# A nanobody against an Acinetobacter DUF4054 protein

The nanobody covered a surface of loops and short helical stretches on a DUF4054 domain-containing protein from Acinetobacter, where acidic, aromatic and aliphatic side chains lie close together. All structures and binding changes here were computed, and none was measured.

Target: MNQESIMKVYEVGAFEKYEEGFHAFYRTLDKAKALRLCEKVQEHMLKIPKIDLSASDEEYKAHMEVCALTDKEFKNSTGVDLSLSDYANGFYEIQVHGFDLD

Starting nanobody: QVQLAESGGGLVQPGGSLRLSCSASGGDLRIYAMGWYRQAPGKQRELVASIDPYPNGNTNYADSVKGRFTISRDNVEKRVYLEMNNLKPEDTAVYYCNALSHSGRYWGQGTQVTVSS

A model of the two together, with the target as the first chain:
């Protein structure tokens, strides 16, 4: 006897570590796919170098080029169009959240 | 898109004080490092004070203003402040608020501070 289960949706998103908000950017019914995407997001975010206010205008322009290249590589690898730099900071943590679709 | 607007500039005598305010809209200020820059005529823009993103809030100052200037931020009201005490003629400049993250760097229009007798 197969158990009918509640259909679950899995969201990949940016969790606000200190304010408990969640900003989903991908949804799927496939848990394994959500987990793999979460890992890919985390892997690519590590490629974004640190930057601070001491950066010159030229250093900041170069930083933006690295961010854009990283986003392009991520899209090529996963098919998901995401600006990783929006979430590549200490305020967010990438997570997978499951929800029931009653 | 973050938009920044400075206020609080003006004319003040040497030894005086001013408080600059920077209001932000159109974004989540918590993720931005915030700073105050100044530019006097004929000189390059220089970083005067900075404050790290929430929650750390570490501050840094240019040597020329240490002990006289204090940066602070209010993430709920989306404001950044620069308290300037014991002002000197060499502090005369246009002061700019700046926000920086991995995804963007934004500038205000500037506010004039003039320290003169």
């Amino acid at each position: 006897m197969n158990q009918e289960s509640i259909m679950k949706v899995y969201e990949v998103g940016a969790f606000e570590k200190y304010e408990e908000g969640f900003h989903a950017f991908y949804r799927t019914l496939d848990k394994a796919k959500a987990l793999r995407l979460c890992e890919k997001v985390q892997e690519h975010m590590l490629k974004i170098p640190k930057i601070d206010l001491s950066a010159s205008d030229e250093e900041y322009k170069a930083h933006m080029e690295v961010c854009a290249l990283t986003d392009k590589e991520f899209k090529n690898s996963t098919g998901v169009d995401l600006s990783l730099s929006d979430y590549a900071n200490g305020f967010y943590e990438i997570q997978v959240h499951g929800f029931d679709l009653d | 898109q973050v938009q920044l607007a400075e206020s609080g500039g003006g004319l003040v005598q040497p030894g005086g004080s001013l408080r600059l305010s920077c209001s932000a809209s159109g974004g989540d200020l918590r993720i931005y490092a915030m700073g105050w820059y100044r530019q006097a005529p004929g000189k390059q823009r220089e970083l005067v004070a900075s404050i790290d993103p929430y929650p750390n809030g570490n501050t840094n100052y240019a040597d020329s203003v240490k002990g006289r200037f204090t940066i602070s931020r209010d993430n709920v009201e989306k404001r950044v402040y620069l308290e300037m005490n014991n002002l000197k003629p060499e502090d005369t400049a246009v002061y700019y608020c700046n926000a920086l993250s991995h995804s963007g760097r934004y500038w205000g229009q500037g506010t004039q501070v003039t320290v003169s007798s």

Numbering is sequential along each chain and follows no antibody scheme. Each candidate mutated the incumbent, the best nanobody up to that point, and was compared with it.

## The CDRs and the target's aromatic patch

In S50D+S103Y, CDR2 S50 had grazed target L53, and CDR3 S103 had grazed target Y60, M64, S85 and D86. The predicted effect was highly unfavorable for binding. No reliable complex emerged, perhaps because a new charge or a bulky ring fitted poorly.

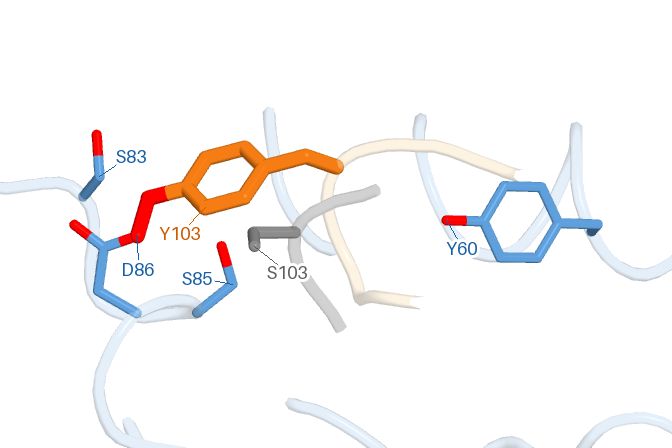
S103Y beside target Y60, S85 and D86, with the old side chain gray, the new one orange and target residues blue. Throughout, dashed lines are the polar contacts of just the one model drawn; the description keeps to bonds found in a majority of the models.

R30T+Y54D+N98L replaced R30, salt-bridged to target E16; Y54, which lay against target Y18 and F91 and hydrogen-bonded to E19; and N98, near target L53. It left the modelled hold much looser, with no dependable pose. Removing a positive charge and adding a negative one plausibly suited this acidic region badly.

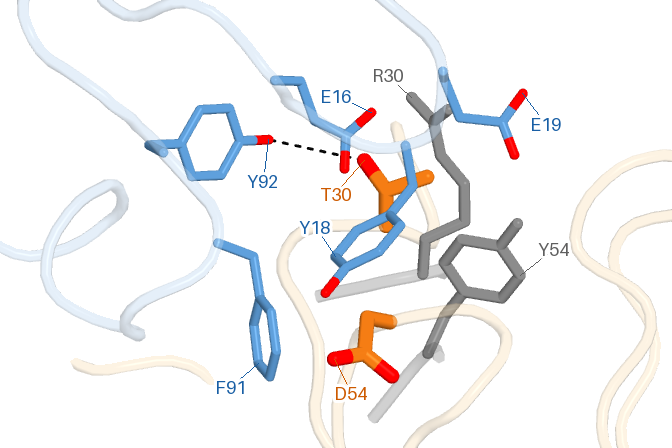
R30T+Y54D near target E16, Y18, E19 and F91.

D28M+M34W+G35F altered CDR1, where D28 sat near the like-charged target E16, and M34 and G35 skimmed target L53. Predicted binding became far weaker, and placement was uncertain. Two large rings may have disturbed the nanobody's own packing.

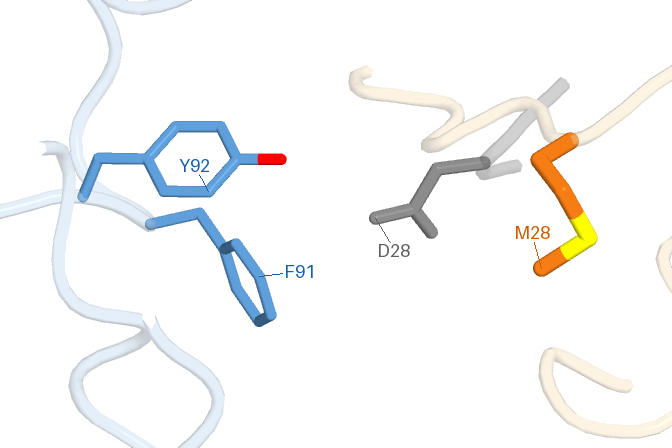
D28M, laid onto the incumbent's pose, near target F91 and Y92.

Y54W+P55M+S103H changed two CDR2 residues resting on target Y18, along with the lightly engaged S103. The computed effect was unfavorable. Without a trustworthy pose, the cause remained unclear.

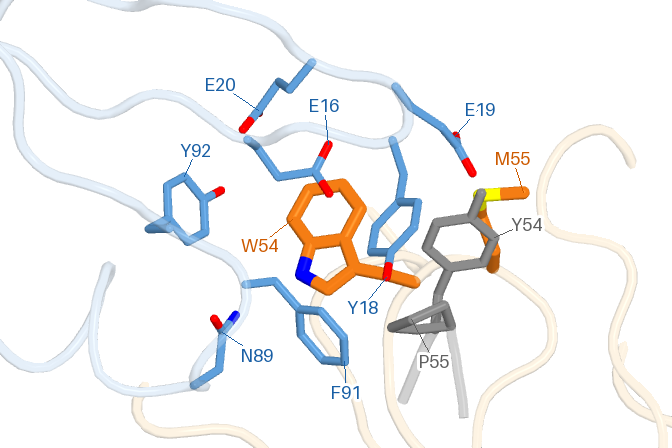
Y54W+P55M near target Y18, E19 and F91.

I31R+Y54G+H102N removed I31 from target N89 and F91, Y54 from the aromatic patch, and H102 from a site where it hydrogen-bonded to target H63 and the A88 backbone. The predicted hold was tighter, and this candidate became the incumbent. R31 lay against target Y92 and hydrogen-bonded to it. N102 kept both histidine bonds, added one to the target S85 backbone and touched C67. These polar gains may have outweighed the contacts lost with Y54.

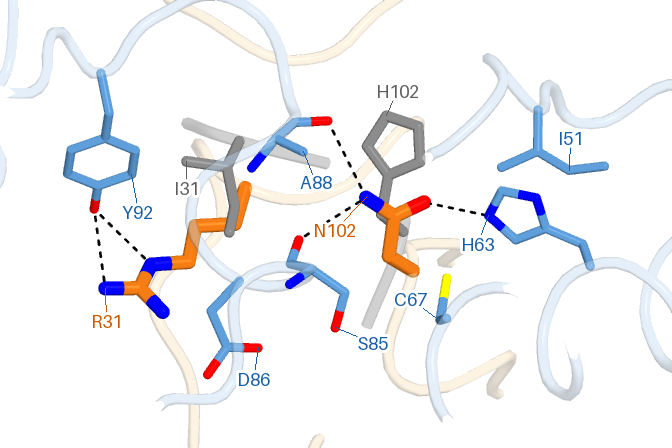
H102N+I31R with target H63, C67, S85, A88 and Y92.

D28K+R31I+G35W replaced R31, bonded to target Y92, and D28 and G35, marginal neighbors of target Y92 and L53. Binding was expected to weaken greatly, and no pose was credible. Isoleucine had been tolerated at 31 originally, so the other two mutations were also suspect.

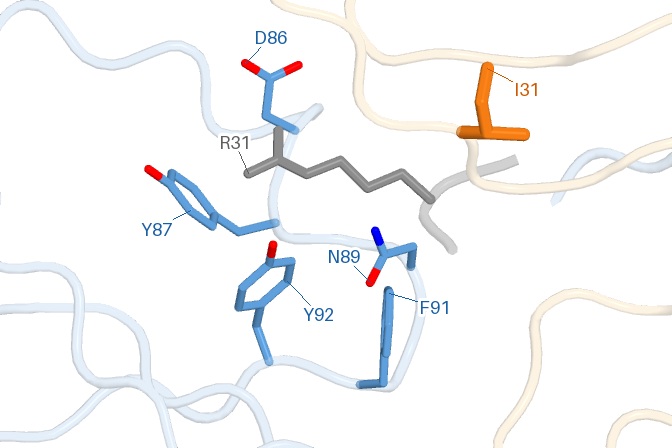
R31I, overlaid on the incumbent's pose, near target N89, F91 and Y92.

## CDR3 and its neighbors around target L53 and D86

In G54Y+G57Y+S101Y, G54 had brushed target F91, G57 had no steady contact, and the S101 backbone had bonded to target Y60. The predicted effect was favorable, and all three were carried forward. Y54 again met target Y18 and F91, while Y101 rested on target D86 and hydrogen-bonded to its backbone. Y57 made no lasting contact, making the other two tyrosines the likelier contributors.

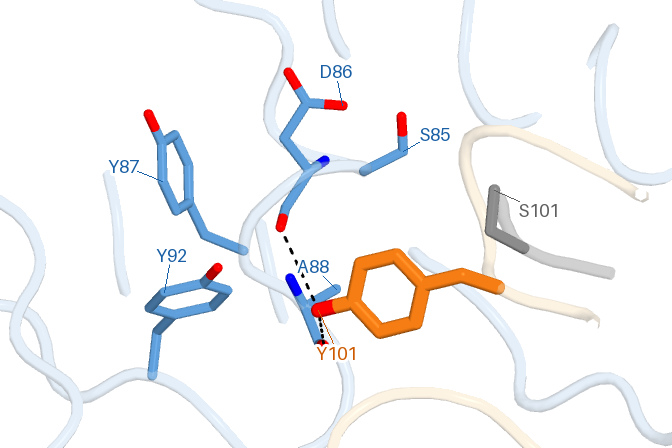
S101Y beside target S85, D86 and Y87.

N98I+L100W+N102F changed N98, beside target L53; L100, nestled among target I51, D52, L53 and Y60; and N102, bonded to target H63. The computed hold was far looser, with no settled pose. The rings may have crowded these sites, and phenylalanine lacks asparagine's hydrogen-bonding groups.

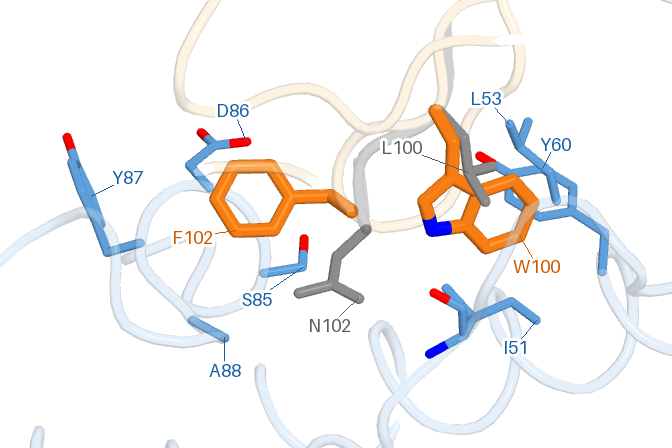
N102F+L100W, laid onto the incumbent's pose, near target I51, L53, Y60 and S85.

Y54L+L100I+Y101K replaced the residues on target Y18 and F91, the I51–L53 loop, and D86, respectively. Predicted binding became much weaker. L54 no longer reached target Y18, I100 lost D52, and K101 exchanged the D86 backbone bond for one to Y60 without forming a salt bridge. Poorer shape matching across these sites probably contributed.

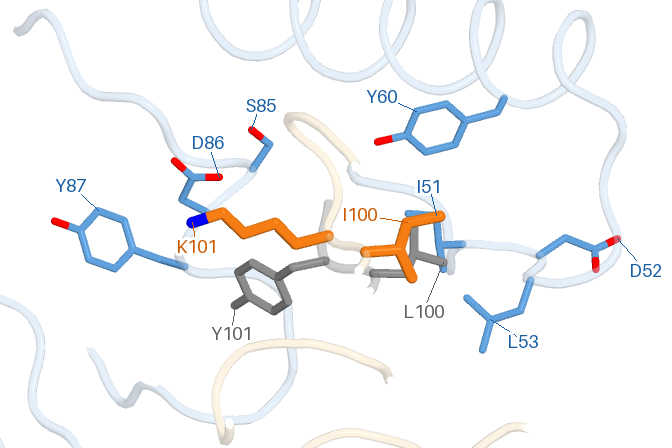
Y101K+L100I with target I51, D52, L53, Y60 and D86.

D28W+R30F+R105W replaced D28, against target E19 and F91, and two arginines: R30, now salt-bridged to target E19, and R105, paired with target D57 and bonded to the L53 and A55 backbones. The modelled effect was strongly unfavorable, and the pose unreliable. Losing both salt bridges was a plausible cause.

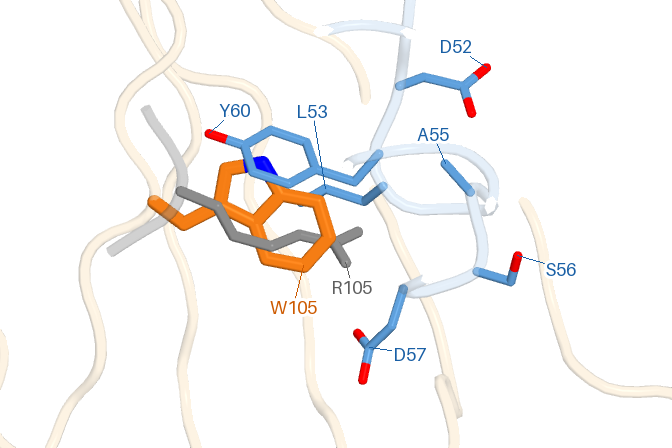
R105W near target L53, A55, D57 and Y60.

G27N+N102Y+G104D altered G27, at the edge of target E19; N102, bonded to target H63; and G104, whose backbone bonded to target Y60. The predicted hold loosened sharply, leaving no convincing complex. Added bulk may have distorted CDR3.

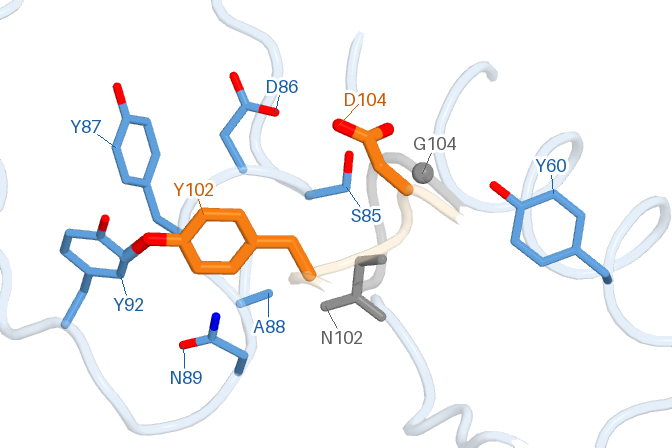
N102Y+G104D near target Y60, S85, D86 and A88.

N98G+Y101M+S103D changed N98, near target L53, and Y101 and S103, both then hydrogen-bonded to target D86. Binding was expected to be far weaker, and placement was doubtful. Methionine lacks tyrosine's hydroxyl, and aspartate may have been repelled by target D86.

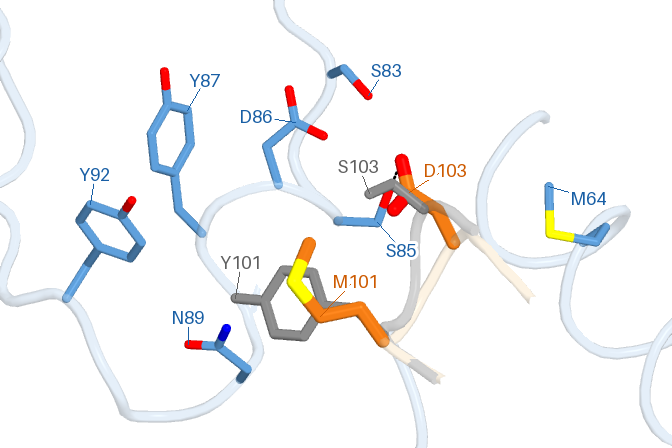
S103D+Y101M near target S85, D86 and Y87.

In R31K+N98K, R31 had touched target F91 and bonded to Y92, while N98 had only skimmed target L53. The computed effect was favorable, giving a new incumbent. K31 kept the bond and lay against both rings. K98 contacted target L53 and hydrogen-bonded to its backbone, suggesting that a longer polar side chain bridged the gap, though neither lysine was tested alone.

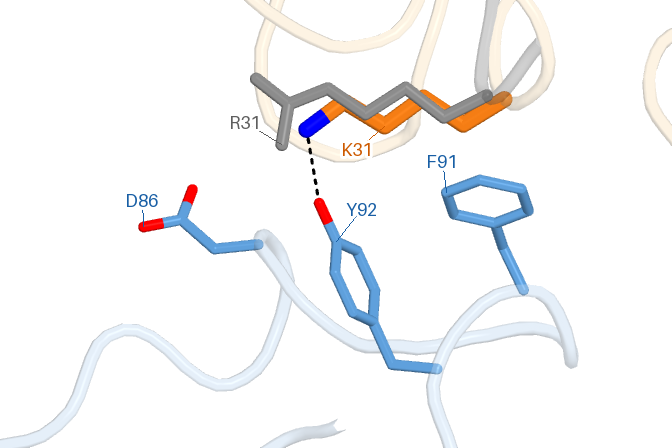
R31K beside target D86, F91 and Y92.

## The H63–N89 site and the acidic edge

Y54F+L100V+N102Q modified Y54, on target Y18 and F91; L100, on the target I51–L53 loop; and N102, now bonded to target H63 and N89. The predicted hold was much looser, with no secure pose. Although conservative, these mutations may have upset a fit dependent on side-chain length.

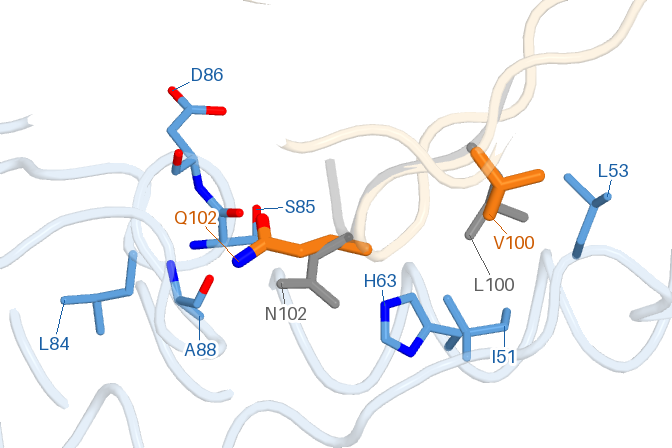
N102Q+L100V, overlaid on the incumbent's pose, near target I51, L53, H63 and S85.

Y54I+N102L+S103A changed the same tyrosine and asparagine, plus S103, loosely adjoining target S85 and D86. Modelled binding weakened greatly, and no arrangement was dependable. Losing the ring and the polar groups may both have mattered.

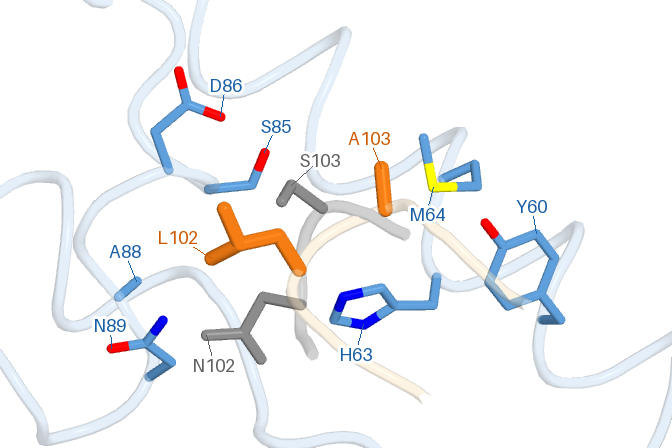
N102L+S103A near target H63, S85, D86 and N89.

D28R+Y101I+G104A replaced D28, against target E16, E19 and F91; Y101, bonded to the target D86 and A88 backbones; and G104, grazing target Y60. The predicted effect was highly unfavorable. R28 gained a salt bridge to target E20, but I101 touched only target N89, and A104 added nothing. Binder K78 lost its salt bridge to target E19, and N102 its bond to N89. These losses apparently outweighed the new charge pair.

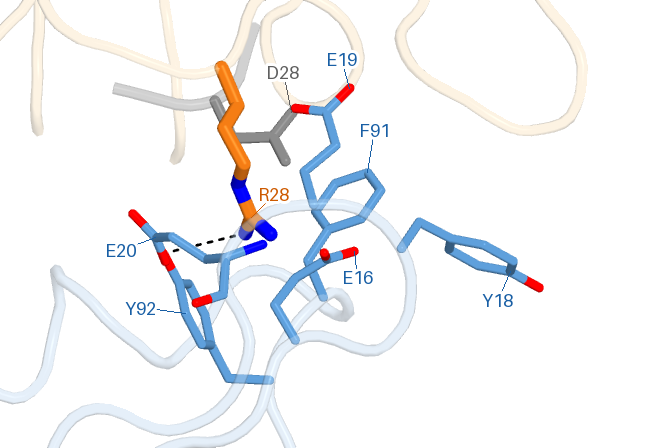
D28R near target E16, E19, E20 and F91.

K31M+N102Y replaced the residues hydrogen-bonded to target Y92 and to target H63 and N89. The expected hold was far looser, with no believable pose. Methionine could not preserve lysine's bond, and tyrosine may have been too large.

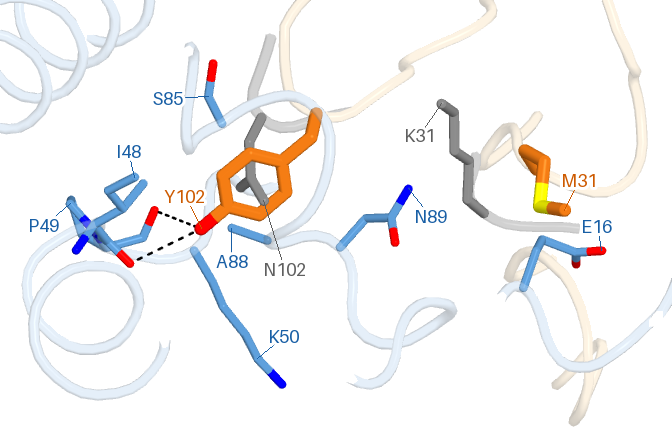
N102Y+K31M near target I48, S85, A88 and N89.

## What the target favored

The best design was the R31K+N98K candidate, which carried I31K+G57Y+N98K+S101Y+H102N relative to the start. Its predicted binding was far better than the starting nanobody's, and its interface was modelled with confidence.

Final nanobody: QVQLAESGGGLVQPGGSLRLSCSASGGDLRKYAMGWYRQAPGKQRELVASIDPYPNYNTNYADSVKGRFTISRDNVEKRVYLEMNNLKPEDTAVYYCKALYNSGRYWGQGTQVTVSS

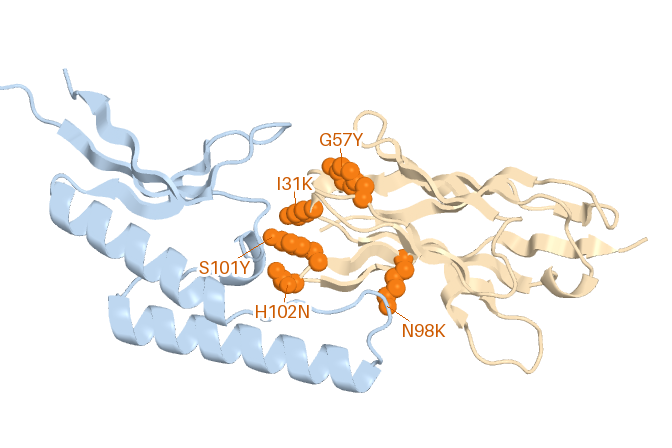
The final complex, with the target pale blue, the binder pale orange and side chains differing from the start as orange spheres.

Because mutations always came in groups, the preferences at single positions remained inferences. At the target's acidic and aromatic edge, the predictions favored binder R30 and K78 opposite E19, a long basic residue at 31 against F91 and Y92, and tyrosine at 54 over Y18 and F91, although glycine there was tolerated in one combination. Around target L53, they favored binder L100 and A33 for nonpolar contact, with Y37 and K98 bonding to the target backbone. The rest of CDR3 did best with Y101 at target D86, a compact polar N102 between target H63 and N89, and R105 at target D57 and Y60.

The predictions disfavored combinations that put large rings at binder positions 34, 35 or 100, replaced N102 with a longer or nonpolar residue, removed R30 or R105, or added acidic side chains at 50, 54, 103 or 104.